Designing a nanobody against an ABM domain protein

An arginine, with its long, positively charged side chain, sits on a helix of the target, an ABM domain-containing protein from Planctomycetia. Nearby runs a strand of alternating acidic and mostly hydrophobic residues. The binder is a nanobody, and both chains are numbered sequentially. All structures and binding effects here are inferred by computation, not observed.

Target: MICLAVTFVIKPASEDRAADCFRRLMEHSQSEPGCRMYLFHRCPTDPRKFFVYEQYDDEDALQAHNNSAHYAHYVRQELPPLVESVDLEKYVPL

Starting nanobody: EVQLVESGGGLVQAGGSLRLSCAASGSIKRILYMGWYRQAPGKQRVVVASISDDGSTYYSNSVKGRFTISRDNAKNTVYLQMNSLKPEDTAVYYCWLLIQKRKPYWGQGTQVTVSS

A model of the two together, with the target as the first chain:
């Protein structure tokens, strides 16, 4: 099992558009057969800060996510002009 | 800080080949992704190809099978081999870099023109 913890900081004035992208990305990602967890969160004290926790069965499941149509549309196309920074860390379960 | 130096663009006839290079310099601790976007006149900048730090690649459907992305980790350089070029590939090609905890970095762009 592969776990990802990803924090996005979004450019000022782009927060609502990014939130819409994140919500739609979450809806599609949760339908992937190999995706066990995909949950976006919005920081309650900083409207520009978002966090997603992701779990995949194995490396093949993660690659399927990265090559999906919804990943291409939201992560590769729509989000890059909205993002100020990304903090991505991989984990495995204890 | 990070600087990107792009090269390899130019004018080529349809069916021809070009190889783009983008070298990243500066204090770079962890590059998560390197890649190429392109922008045709009057159109939105769109992803062409990307490569992750573990070597996993992505290609847009319009270039799959014709373009090959690769990276040289020792030189922090990403390459795009463009074969079987079509007039529809005419665009400004931008190098793109995502570094852990940093903003995305964009190159200045290099013009690729494919004539009939």
């Amino acid at each position: 099992m592969i776990c990802l913890a990803v924090t996005f900081v979004i450019k000022p004035a782009s927060e609502d558009r990014a939130a819409d992208c994140f919500r739609r990305l979450m809806e599609h990602s949760q339908s992937e057969p190999g995706c066990r967890m995909y949950l976006f969160h919005r920081c309650p004290t900083d409207p520009r800060k978002f966090f997603v926790y992701e779990q995949y069965d194995d490396e093949d499941a993660l690659q399927a996510h990265n090559n999906s149509a919804h990943y291409a549309h939201y992560v590769r196309q729509e989000l890059p002009p909205l993002v100020e920074s990304v903090d991505l860390e991989k984990y495995v379960p204890l | 800080e990070v600087q990107l130096v792009e090269s390899g663009g130019g004018l080529v006839q349809a069916g021809g080949s070009l190889r783009l290079s983008c070298a990243a310099s500066g204090s770079i601790k962890r590059i998560l992704y390197m890649g190429w976007y392109r922008q045709a006149p009057g159109k939105q900048r769109v992803v062409v190809a990307s490569i992750s730090d573990d070597g996993s690649t992505y290609y847009s459907n319009s270039v799959k099978g014709r373009f090959t992305i690769s990276r040289d980790n020792a030189k922090n350089t990403v390459y795009l081999q463009m074969n079987s070029l079509k007039p529809e590939d005419t665009a400004v090609y931008y190098c793109w870099l995502l570094i852990q905890k940093r903003k995305p970095y964009w190159g200045q762009g290099t013009q690729v023109t494919v004539s009939s």

Each design changes the parent sequence, meaning the best one up to that point, and is compared with it.

1. What happens with Y58D in CDR2 and Q100F in CDR3? Prediction: The pair is expected to reduce affinity sharply. In the parent, binder Y58 rests against target A72 and R76, while binder Q100 hydrogen-bonds to target D87, E89 and the L88 backbone. Aspartate lacks the ring and phenylalanine lacks the polar tip, so either could explain why no reliable complex emerges.

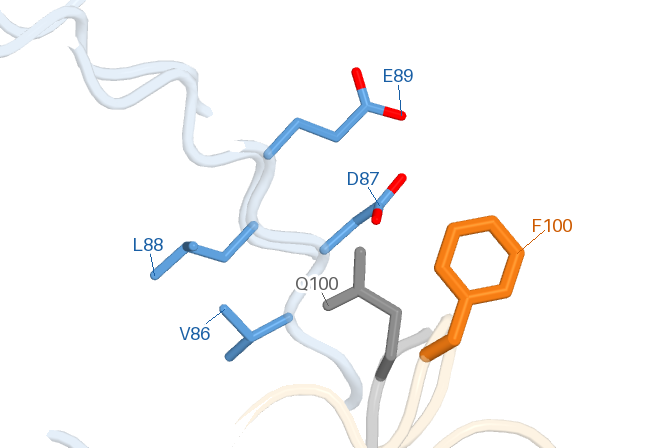
Q100F beside target V86, D87, L88 and E89, with the old side chain gray, the new one orange and target residues blue. Throughout, dashed lines are the polar contacts of just the one model drawn; some don't hold up in repeat predictions, and the text doesn't count them.

2. How does a design with Y33H, D54E, Y58N and L98Y fare? Prediction: It is predicted to bind much worse. Its placement is too uncertain to read contacts from. The binder again loses the Y58 ring, and a bulky tyrosine replaces the leucine that lies against target V86.

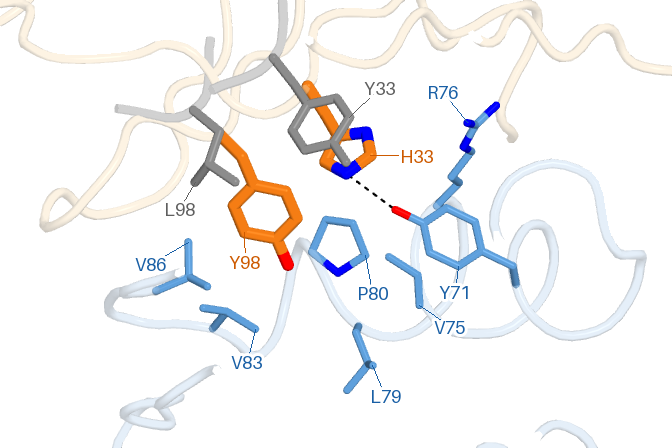
L98Y and Y33H near target Y71, V75, R76 and V86.

3. What do D53G in CDR2 and P104A in CDR3 do? Prediction: Together they are expected to enhance affinity, and both enter the parent sequence. Proline has no backbone NH to donate, whereas the new A104 forms a backbone hydrogen bond with target E84, a plausible source of the gain. Binder position 53 has no lasting contact either way, but neighboring D54 no longer sits near the like charge of target E59.

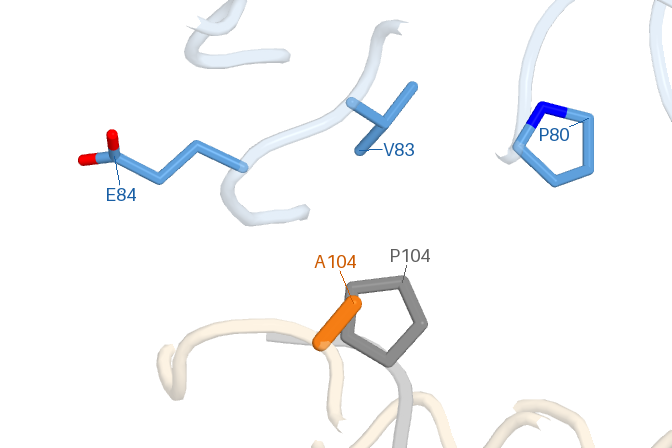
P104A beside target P80, V83 and E84.

4. What follows from Y33F in CDR1 and K103P in CDR3? Prediction: This design is predicted to bind better, and both changes are kept. Binder F33 only grazes target Y71 and R76, and P103, like the lysine before it, skims target E84 and S85. Binder R30 gains a hydrogen bond to the target L88 backbone. Proline may stiffen the loop helpfully, though the contacts cannot confirm it.

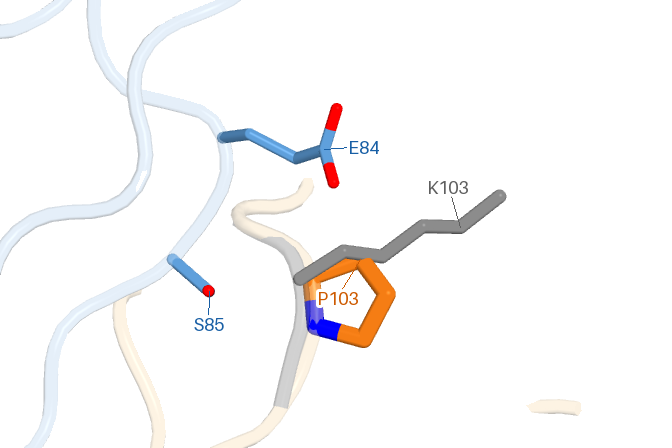
K103P beside target E84 and S85.

5. What about S50Y with P103Y? Prediction: The combination is predicted to diminish binding greatly. The model cannot settle on a docked arrangement. The small S50 in CDR2 hydrogen-bonds to target R76 in the parent, and a tyrosine may crowd that spot, although the change at 103 could also be responsible.

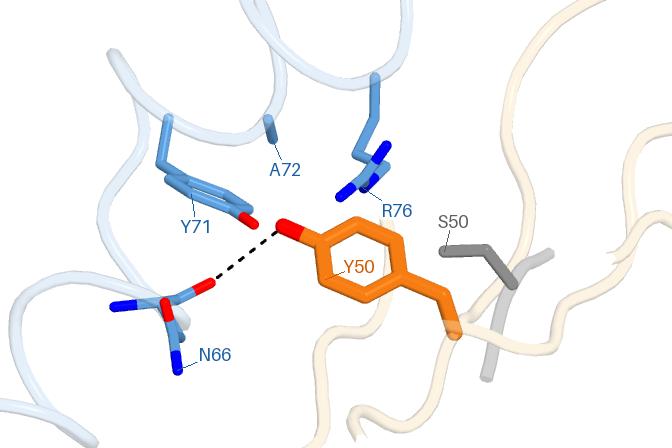
S50Y among target N66, Y71, A72 and R76.

6. Where do L32F, F33W, Y58N and P103M lead? Prediction: They are expected to reduce affinity by a wide margin. No dependable binding mode remains. Two CDR1 side chains grow, including L32, which had lain against target V86 and L88, and target R76 again loses its tyrosine partner.

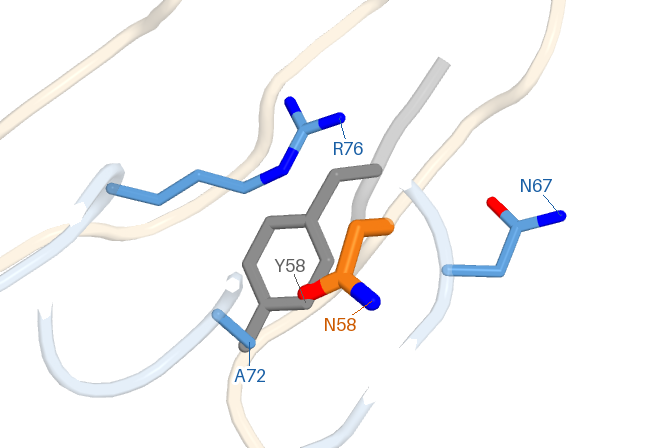
Y58N near target N67, A72 and R76.

7. How do R30Y in CDR1 and W96M in CDR3 play out? Prediction: The design is predicted to bind far worse. Binder R30 had a salt bridge with target E89 and W96 covered target P80, but neither replacement keeps a stable contact. Binder L32, Y37 and L98 also lose nonpolar contacts, suggesting a broadly loosened interface.

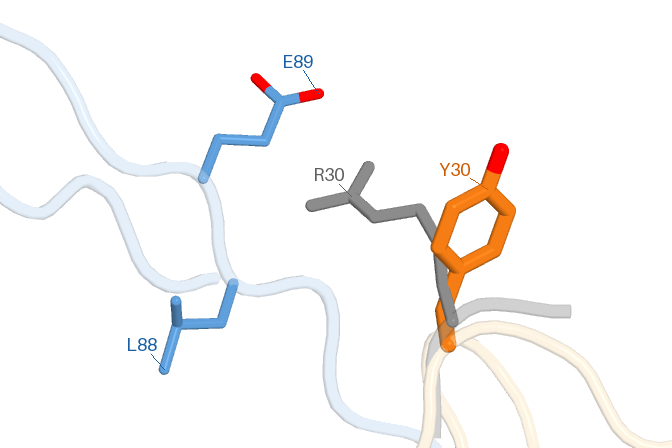
R30Y near target L88 and E89.

8. What comes of R30F, F33D, L98A and Q100R? Prediction: Binding is predicted to diminish steeply. Binder R100 and K101 form salt bridges with target E89, replacing the one from R30. However, the short A98 hardly reaches target V86, and K101 loses its backbone bond to that residue. New charge pairs apparently cannot make up for a poorer fit along the strand.

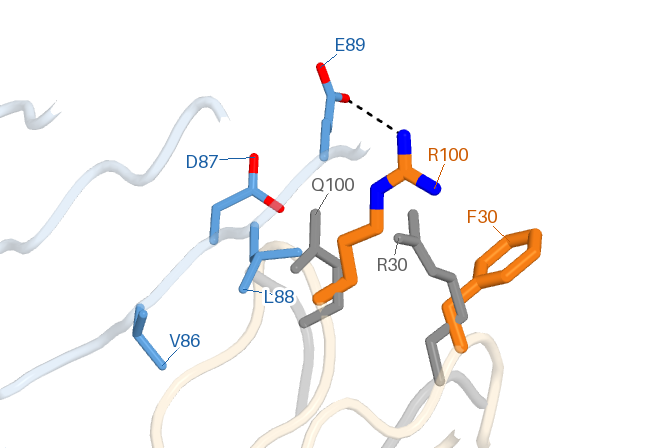
Q100R and R30F beside target V86, D87, L88 and E89.

9. What is the effect of L98M and A104L, both in CDR3? Prediction: A much weaker binder is expected. M98 still meets target V86, and L104 keeps the backbone bond to target E84 while adding contact with P80 and V83. Binder L32 slips off target L88. The contacts do not readily explain so large a drop.

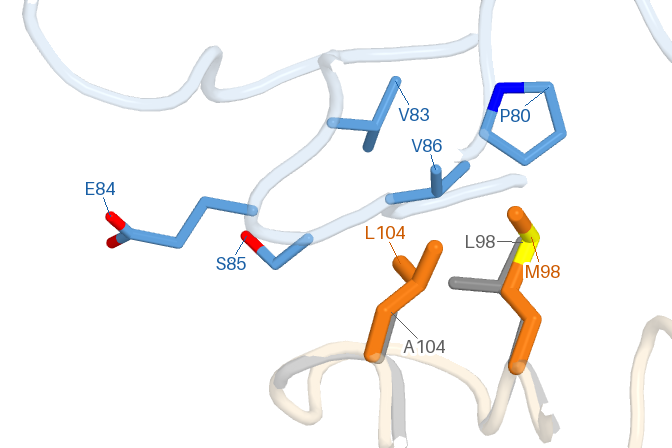
A104L and L98M near target P80, V83, E84 and V86.

10. How does the binder respond to I31L, M34T, Q100N and R102S? Prediction: Affinity is expected to stay about the same, so the parent stands. The shorter N100 gives up hydrogen bonds to target D87 and E89 but keeps the one to the L88 backbone. Binder K101 takes over from R30 in pairing with target E89, perhaps an even trade. The other changed positions touch the target little, if at all.

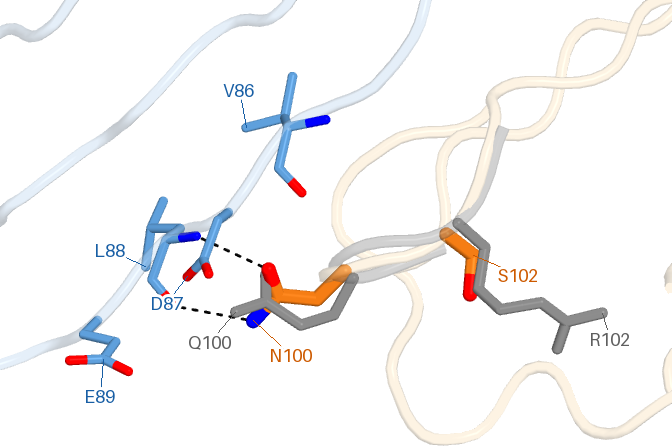
Q100N and R102S near target V86, D87, L88 and E89.

11. What if W96M is paired with Q100H? Prediction: This is predicted to diminish binding severely. Binder H100 preserves most of the glutamine's contacts, except the bond to target E89. M96 does reach target P80 here, but binder Y37 loses it, as in design 7. That repetition suggests the broad tryptophan ring helps organize this patch.

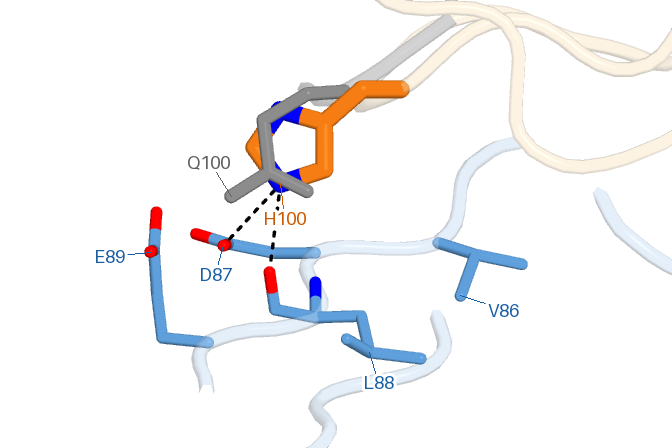
Q100H beside target V86, D87, L88 and E89.

12. What results from R30H, S50N, D54N and A104N? Prediction: The set is expected to reduce affinity substantially. Binder N50 adds hydrogen bonds with target R76, and N104 adds one to the target V83 backbone. Yet H30 lets go of the strand, and framework residues R45 and V47 lose their backbone bonds to target Q77. The new bonds may come at the price of a shifted fit.

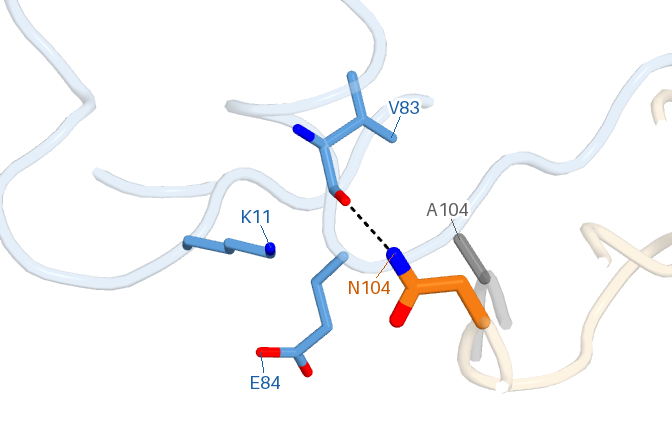
A104N beside target K11, V83 and E84.

13. How do L32I and F33E in CDR1 compare with the parent? Prediction: They are predicted to bind worse. Binder I32 retains the leucine's contacts with target V86 and L88, and E33 gains a salt bridge to target R76. The contacts alone do not account for the decline; the cost of stripping water from a glutamate is one possibility.

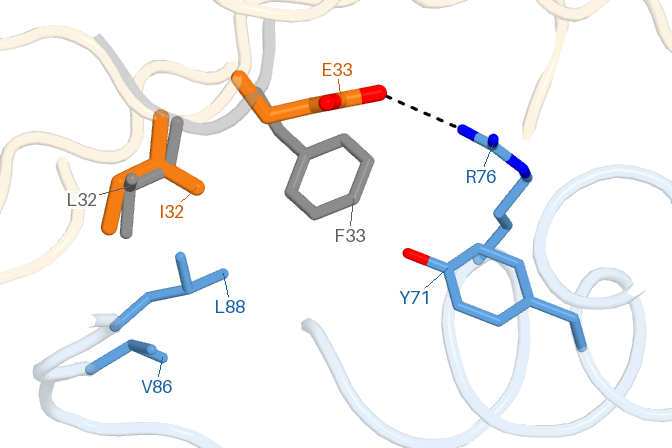
L32I and F33E near target Y71, R76, V86 and L88.

14. What do D54E and R102K bring? Prediction: Binding is predicted to be essentially unchanged, and the parent stays. Both preserve charge at the rim of the interface. Binder position 54 brushes target K90 instead of N66, while 102 still skims target E84 and S85.

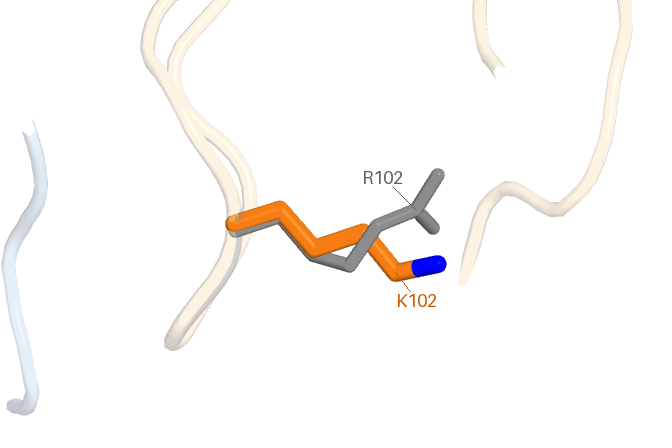
R102K, with no target residue close enough to be drawn.

15. How do K101Y and A104I in CDR3 turn out? Prediction: The design is predicted to bind markedly worse. Y101 hydrogen-bonds to target E89 but forfeits the lysine's salt bridge with target D87 and backbone bond with V86. Binder I104 adds contact with target V83, while R30 and L32 lose contacts along the strand. A neutral ring probably suits this acidic stretch less well than lysine.

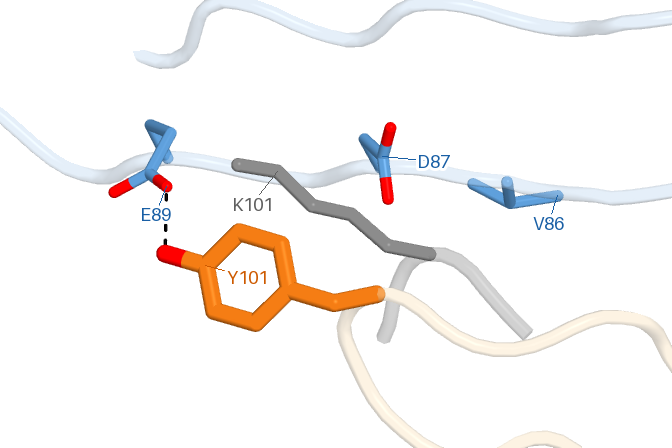
K101Y beside target V86, D87 and E89.

16. What happens with S50Q, Q100K, K101N and R102N? Prediction: These are expected to reduce affinity. Binder Q50 still hydrogen-bonds to target R76, and K100 pairs with target E89. But the backbone of target L88 loses its partners, and N101 only brushes V86 and D87. Moving the positive charge one position along seems not to preserve the hold on the strand.

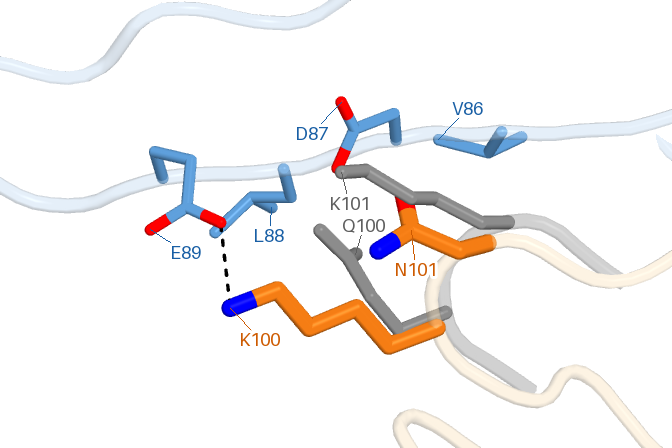
Q100K and K101N beside target V86, D87, L88 and E89.

17. What about K29S, M34I, I99M and Q100N? Prediction: They are predicted to boost binding, and all four join the parent sequence. As in design 10, binder N100 holds the target L88 backbone while K101 replaces R30 at target E89. Because that design was neutral, the gain may involve the other changes. Binder positions 29 and 34 make no lasting contact and 99 only grazes target V86, so any such effect is probably indirect.

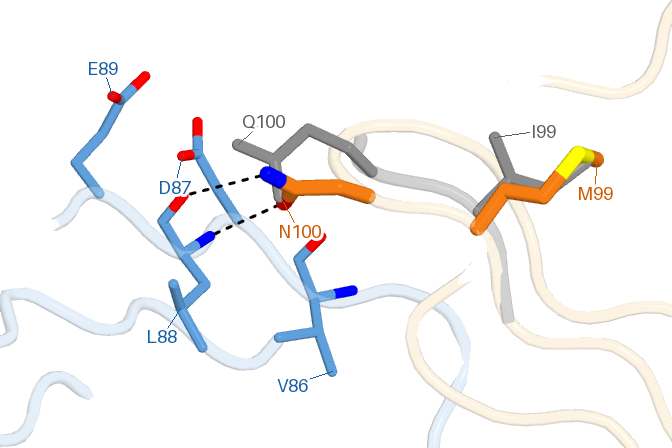
Q100N and I99M near target V86, D87, L88 and E89.

18. Where do S50A, S52V, Y58R and N100E leave the binder? Prediction: It is predicted to bind far worse. The complex cannot be placed reliably. Binder position 50 loses its hydroxyl, and the new charges would face their like: R58 near target R76, and E100 near target D87 and E89.

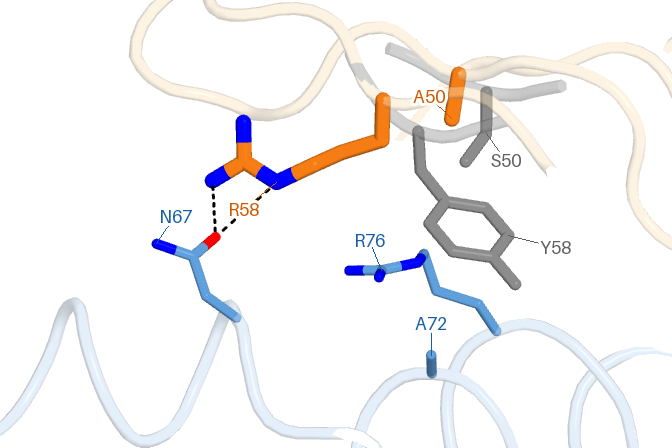
Y58R and S50A near target N67, A72 and R76.

19. What is the effect of S29T and R30N in CDR1? Prediction: Little difference in affinity is expected, so the parent is retained. Neither position has a persistent target contact before or after. With binder K101 serving target E89, the arginine appears dispensable.

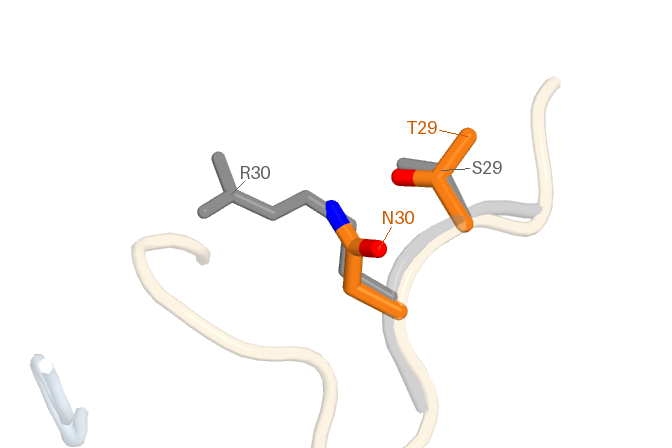
R30N and S29T, with no target residue close enough to be drawn.

The best overall is design 17, which carries K29S, Y33F, M34I, D53G, I99M, Q100N, K103P and P104A. It has a confidently modelled interface and is predicted to bind much better than the starting nanobody.

Final nanobody: EVQLVESGGGLVQAGGSLRLSCAASGSISRILFIGWYRQAPGKQRVVVASISGDGSTYYSNSVKGRFTISRDNAKNTVYLQMNSLKPEDTAVYYCWLLMNKRPAYWGQGTQVTVSS

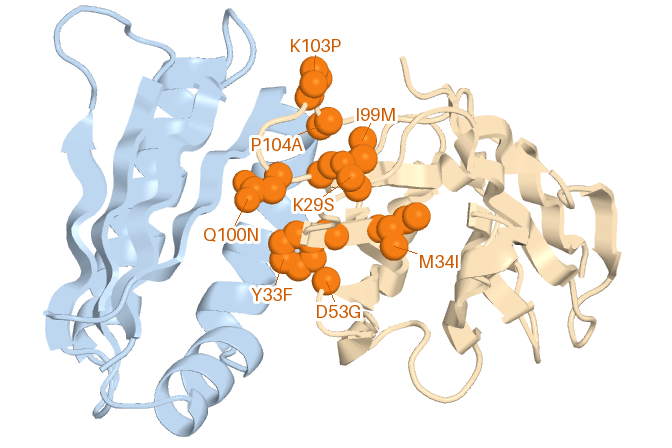
The final complex, with the target pale blue, the binder pale orange and side chains that differ from the start as orange spheres.

What does this target want? Since changes always come in groups, preferences at single positions remain inferences. On the helical side, the predictions favor surrounding target R76 with uncharged binder residues: aromatic F33 and Y58, a small hydrogen-bonding S50, nonpolar V47, and Y37 bonding to its backbone. Target P80 is covered by the rings of binder Y37, W96 and W106.

Along the strand, they favor backbone hydrogen bonds, from binder A104 to target E84, K101 to V86, and the N100 side chain to L88. Leucines at binder 32 and 98 supply nonpolar contact with target V86, and the positive charge of binder K101 meets target D87 and E89.

The predictions argue against replacing binder Y58, S50, W96, L98 or K101, and against proline or larger side chains at 104. Extra salt bridges or hydrogen bonds are not expected to help when they disturb the existing fit.